Minibinder design against the NAD(+)-dependent DNA ligase of Mycoplasmopsis

Target sequence: MNETNMIEKQIKELVKKINKWNYEYYQLSEPSVSDNKYDVELRKLEVLEANFPEFIQEDSPTKKVGGNIVKEFKEYQHKNLCFL

Starting binder: SDEELERLIREATQYLSERAKELVRRAVYLAVAGDREGAERVVREIAKEVRYDAVAYFFAKQALNEIAREMANDPEAQELLRMLVEELKRLMQ

In silico complex, binder last:
Amino acid sequence: MNETNMIEKQIKELVKKINKWNYEYYQLSEPSVSDNKYDVELRKLEVLEANFPEFIQEDSPTKKVGGNIVKEFKEYQHKNLCFL
Amino acid sequence: SDEELERLIREATQYLSERAKELVRRAVYLAVAGDREGAERVVREIAKEVRYDAVAYFFAKQALNEIAREMANDPEAQELLRMLVEELKRLMQ
């Protein structure tokens, strides 16, 4: 269709890809992508969402799960390790 | 300085493929050298690289615009870079 519709499709695909990487890391403990690649793609999604806020997905990893869950998980592990 | 320009290019092109990064870098140096014809040839290669990837096209435009914005101290290069963005848009129609 037009450029904006193609960007919406690519944003959805990027969300799916990052969510898949999050699943591999947190549920399977089998990361398939380097930390650098993951960070770059997540930042890329953030820039796209800032420029096309109408295309932010309900399941976007920038809004819900990835950032908040990772932060809370890290804090939880540090607390338990200090106890041990 | 050359270090400042390289840093600007690196930051502006960070979301592009390695091929697109190199093409943008080359276009910038040609614009700085005043080589309009060379820069226009490279823009045609950028268009080919991003033709079927709307996100890559978006970031290629953003990179050239960001670099041009930071080059107020070289107005001829700045103007040429802005003309290259318009040429890229024309090629992508």

The structures and binding effects described here, however plausible, were computed and not measured.

1. Tyr15Leu + Tyr52Phe + Phe58Leu + Lys61Arg altered the binder's loops and helix 4. In the loops, Tyr15 had rested against target Arg43, Lys44 and Val47, and Tyr52 had grazed target Met6. On the helix, Phe58 had met target Leu48, Asn51 and Phe52, while Lys61 formed a salt bridge with target Glu3. The variant's predicted affinity sank far below that of the starting design. No reliable binding position emerged. Losing two aromatic rings may have removed important packing, but no single change could be blamed.

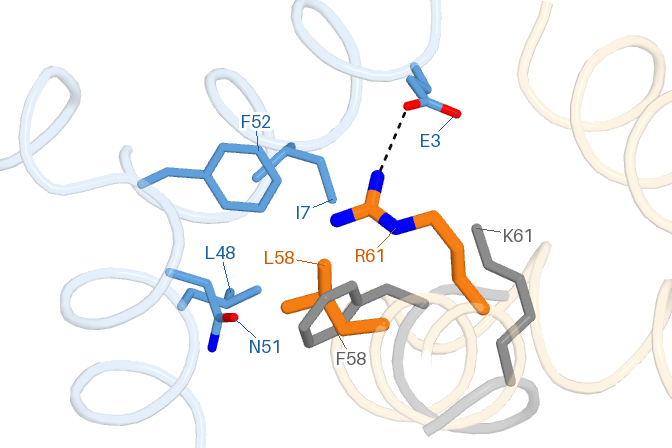
Phe58Leu and Lys61Arg near target Glu3, Leu48, Asn51 and Phe52, with old side chains gray, new ones orange and target residues blue. Only one of the repeated predictions is pictured each time, with dashes for its possible hydrogen bonds; the discussion ignores those that don't recur across predictions.

2. Ala54Phe enlarged a binder helix 4 residue that lay against target Met6 and hydrogen-bonded through its backbone to target Gln10. With this change, the binder was predicted to grip the target less well, and the starting design stayed in place. The bound arrangement was uncertain, but a phenyl ring probably needed more room than this close backbone approach allowed.

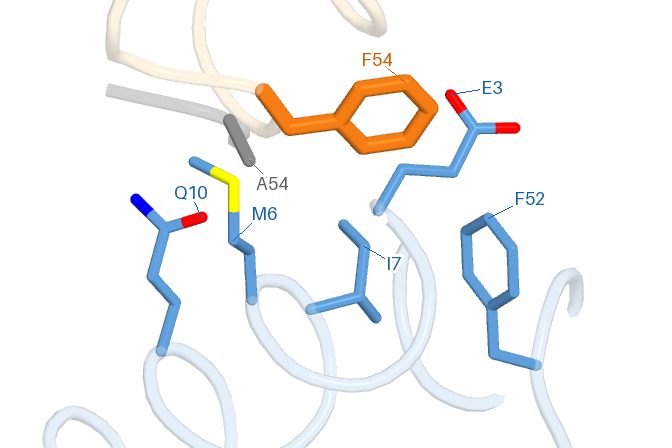
Ala54Phe with target Met6, Ile7 and Gln10.

3. Ala54Gly removed the methyl group from the same alanine, beside target Met6 and Gln10. Computed affinity went up, making this the best design so far. Gly54 only brushed target Glu3, Met6, Ile7 and Gln10, while binder Tyr15 traded contact with target Val47 for Val40. Together with the phenylalanine result, this suggested a tight spot where less bulk let the helix settle more comfortably.

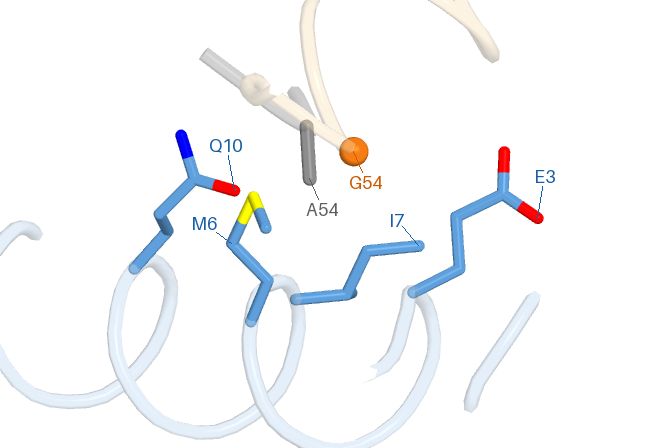
Ala54Gly with target Glu3, Met6, Ile7 and Gln10.

4. Tyr15Ile replaced the binder loop tyrosine that now lay across target Val40, Arg43 and Lys44. The variant's predicted affinity fell far below that of the best design so far, and it could not be placed on the target with confidence. A flat ring can cover the long hydrocarbon stems of arginine and lysine, which the shorter, branched isoleucine probably could not do.

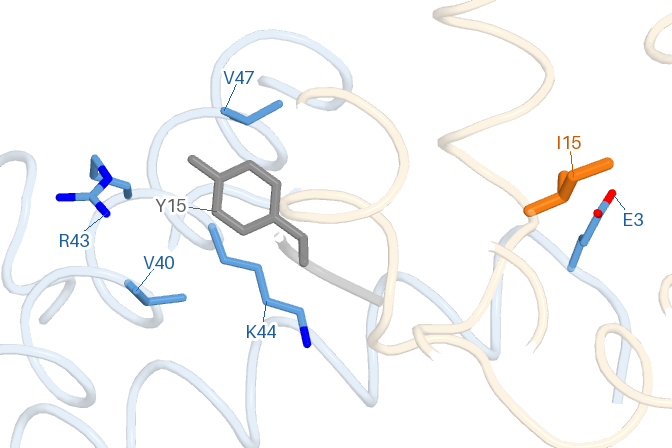
Tyr15Ile laid onto the earlier design's pose, beside target Val40, Arg43, Lys44 and Val47.

5. Lys21Arg exchanged positive side chains on binder helix 2, where the lysine had made no lasting target contact. With it, the binder gripped the modelled target better, and the change was carried forward alongside Gly54. Arg21 also stayed off the target, although binder Tyr15 regained target Val47. An indirect effect on the nearby loop was possible, but the arginine's own contacts offered no explanation.

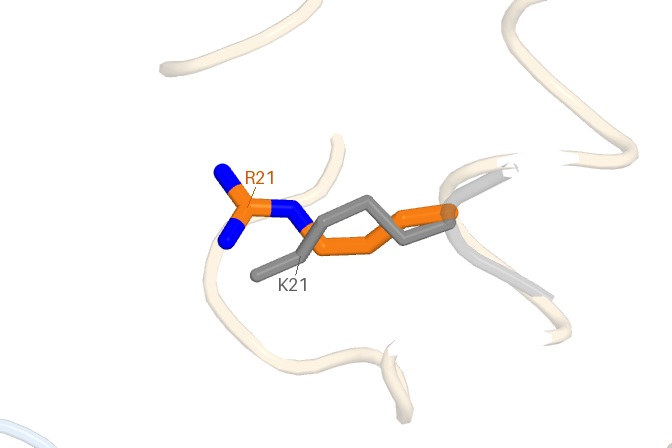
Lys21Arg, with no target residue close enough to be drawn.

6. Lys61Arg changed the binder helix 4 residue that formed the salt bridge with target Glu3. Predicted affinity held about steady, so lysine was retained. Arginine made the same bridge, suggesting that either long, positive side chain could serve this glutamate.

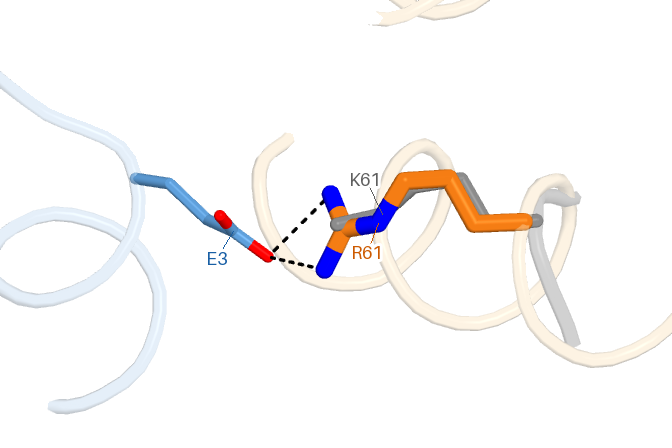
Lys61Arg beside target Glu3.

7. Gln14Leu + Val55Ser + Tyr57Asn + Gln62Leu combined a binder loop change with three on helix 4. Gln14 had skimmed target Val40 and Arg43, and Gln62 target Val47 and Asn51. Val55 had nestled against target Gln10 and Leu48, with a backbone hydrogen bond to that glutamine, and Tyr57 had leaned on target Glu3. This variant's computed affinity dropped far below that of the best design so far. It yielded no dependable complex. Putting polar serine beside target Leu48 was a plausible cost, though that change was never tested alone.

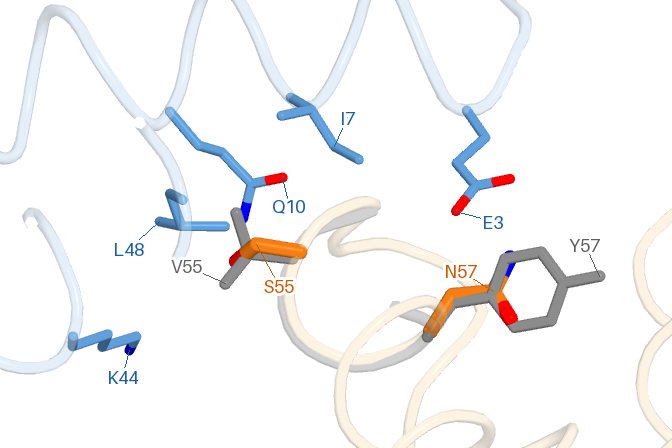
Val55Ser and Tyr57Asn laid onto the earlier design's pose, near target Glu3, Ile7, Gln10 and Leu48.

8. Tyr15Ile was tried again, now in the binder carrying Arg21, where the tyrosine touched target Val40, Arg43, Lys44 and Val47. This binder was predicted to grip far worse and was set aside. Its placement was again unresolved. The repeat suggested that hydrophobic character alone could not replace tyrosine's shape and reach.

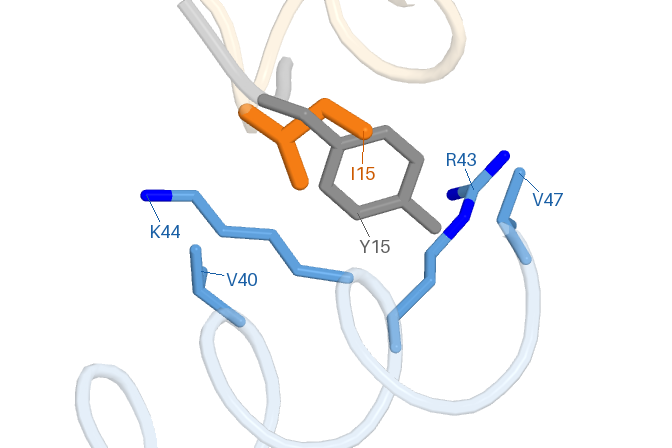
Tyr15Ile with target Val40, Arg43, Lys44 and Val47.

9. Tyr57Ala trimmed a binder helix 4 ring that had rested against target Glu3. Under this change, modelled affinity rose, and the variant became the best design so far. Ala57 made only glancing contact with that glutamate. The ring may have crowded the charged group or shielded it from water while offering little in return.

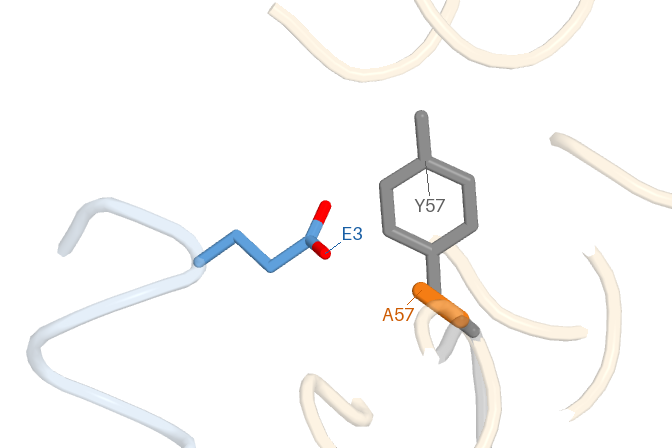
Tyr57Ala beside target Glu3.

10. Glu40Leu put a hydrophobic residue on binder helix 3, in place of a glutamate with no persistent target contact. The variant's predicted affinity stayed roughly level with the best design so far, and the change was not kept. Leucine did not engage the target either, which probably explained the lack of effect.

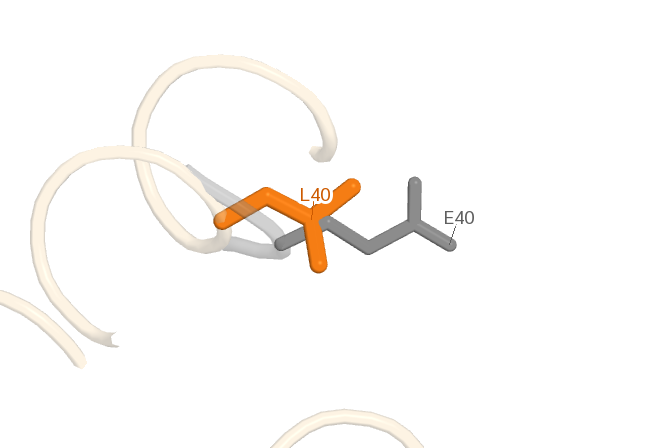
Glu40Leu on the binder, with no target residue near enough to show.

11. Phe58Val shortened the binder helix 4 side chain that sat against target Leu48, Asn51 and Phe52. With valine, the binder's expected grip was far weaker, so phenylalanine stayed. No trustworthy bound structure was obtained. Valine probably could not span this largely hydrophobic patch, and its branching next to the backbone also suits helices poorly.

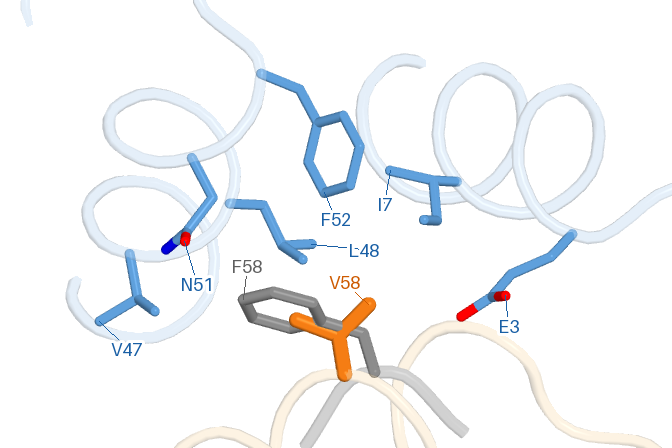
Phe58Val with target Leu48, Asn51 and Phe52.

12. Lys61His replaced the binder's salt-bridge partner for target Glu3 on helix 4. Predicted affinity went down sharply, and the change was dropped. His61 held no stable contact with the target. Histidine is shorter than lysine or arginine and mostly uncharged at neutral pH, so it probably lacked both the reach and the charge for the bridge.

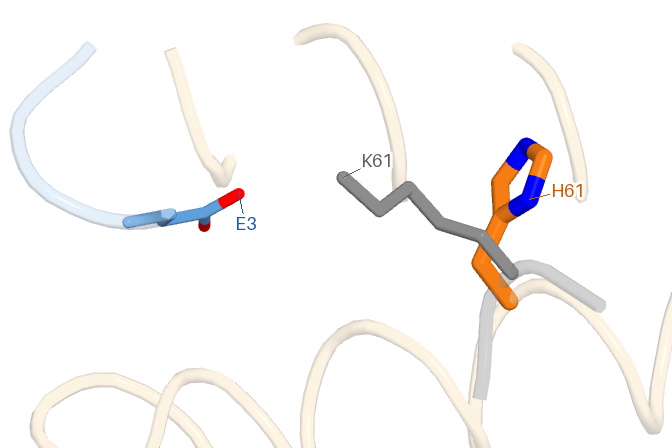
Lys61His beside target Glu3.

13. Tyr15Glu + Asp53Leu + Gly54Trp + Phe59Glu changed two binder loop residues and two on helix 4. Tyr15 had covered target Val40, Arg43, Lys44 and Val47, and Phe59 target Lys44, Val47 and Leu48. Asp53 and the Gly54 backbone had been hydrogen-bonded to target Gln10. The variant's computed affinity sank far beneath that of the best design so far, with no convincing binding arrangement. Charge against hydrophobic surface, a lost polar partner and crowding at position 54 could all have contributed, but their effects could not be separated.

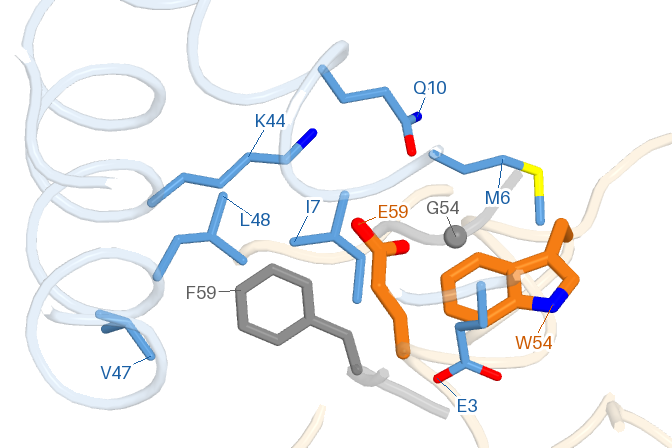
Gly54Trp and Phe59Glu laid onto the earlier design's pose, near target Met6, Gln10, Lys44, Val47 and Leu48.

14. Ala20His + Arg26Glu + Lys61Arg + Met83Glu spanned three binder helices. Ala20 and Arg26 on helix 2 and Met83 on helix 5 had made no sustained target contact, while Lys61 had paired with target Glu3. With these changes, the binder was predicted to grip better, and all four were carried forward. Arg61 kept the salt bridge, the other new residues stayed off the interface, and binder Tyr15 lost contact with target Val40. These contacts did not explain the gain. Lys61Arg alone had earlier made little difference, so a combined effect on the binder's fold or overall charge was possible.

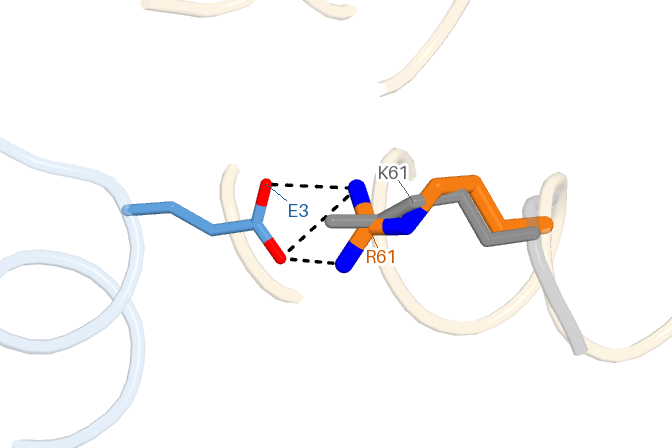
Lys61Arg with target Glu3.

15. Phe59Trp enlarged the binder helix 4 ring that lay against target Lys44, Val47 and Leu48. Under this change, computed affinity fell steeply, and phenylalanine was retained. Trp59 touched the same residues, while binder Val55 gained target Met6 and binder Phe58 gained target Ile7. However, binder Tyr15 lost target Arg43 and Val47, and binder Asp53 lost its hydrogen bond to target Gln10. The larger ring apparently shifted the binder, sacrificing interactions worth more than those it created.

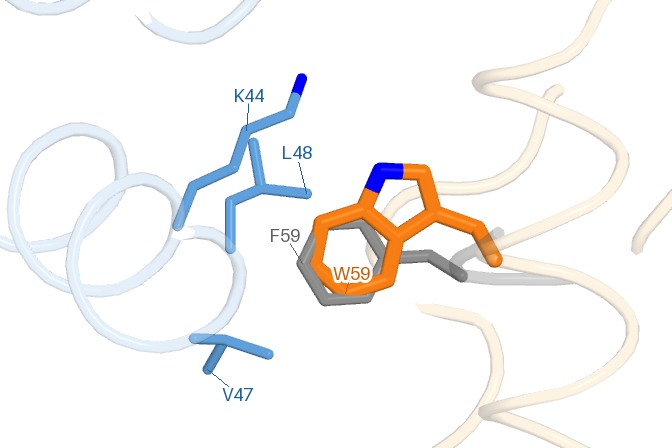
Phe59Trp with target Lys44, Val47 and Leu48.

16. Arg51Lys replaced a binder loop arginine that had only grazed target Met6. The variant's predicted affinity remained about level with the best design so far, so arginine stayed. Lysine kept both the charge and the faint contact, consistent with a peripheral position that accepted either residue.

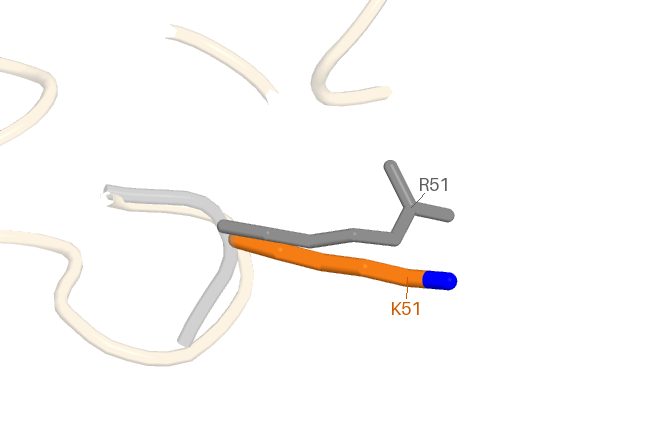
Arg51Lys, with no target residue close enough to be drawn.

The best design overall came from variant 14 and carried Ala20His + Lys21Arg + Arg26Glu + Ala54Gly + Tyr57Ala + Lys61Arg + Met83Glu. It was predicted to bind far better than the starting design, and its interface was modelled with confidence.

Final binder: SDEELERLIREATQYLSERHRELVREAVYLAVAGDREGAERVVREIAKEVRYDGVAAFFARQALNEIAREMANDPEAQELLRELVEELKRLMQ

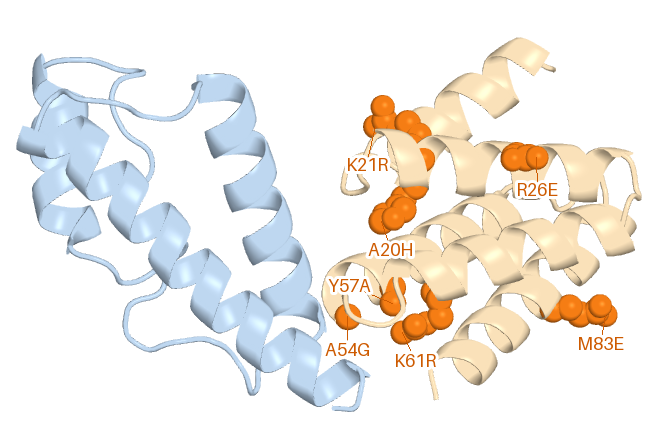
The whole final complex, with the target pale blue, the binder pale orange and side chains that differ from the start as orange spheres.

The predictions favored aromatic side chains along the target stretch from Arg43 to Phe52. Binder Tyr15 covered target Arg43, Lys44 and Val47, binder Phe59 met target Lys44, Val47 and Leu48, and binder Phe58 met target Leu48, Asn51 and Phe52. Shape and size appeared critical, since isoleucine at 15, valine at 58 and tryptophan at 59 each caused a large predicted loss.

Against the target's first helix, the favored design held Gln10 through hydrogen bonds from binder Asp53 and the backbones of Gly54 and Val55. That valine also fitted against target Ile7 and Leu48, although neither it nor Asp53 was changed alone. The predictions preferred small residues at binder positions 54 and 57, glycine and alanine respectively, and a long, positive lysine or arginine at 61 to pair with target Glu3. They argued against adding bulk at 54, giving up the salt bridge, or resizing the aromatic side chains that carried the interface.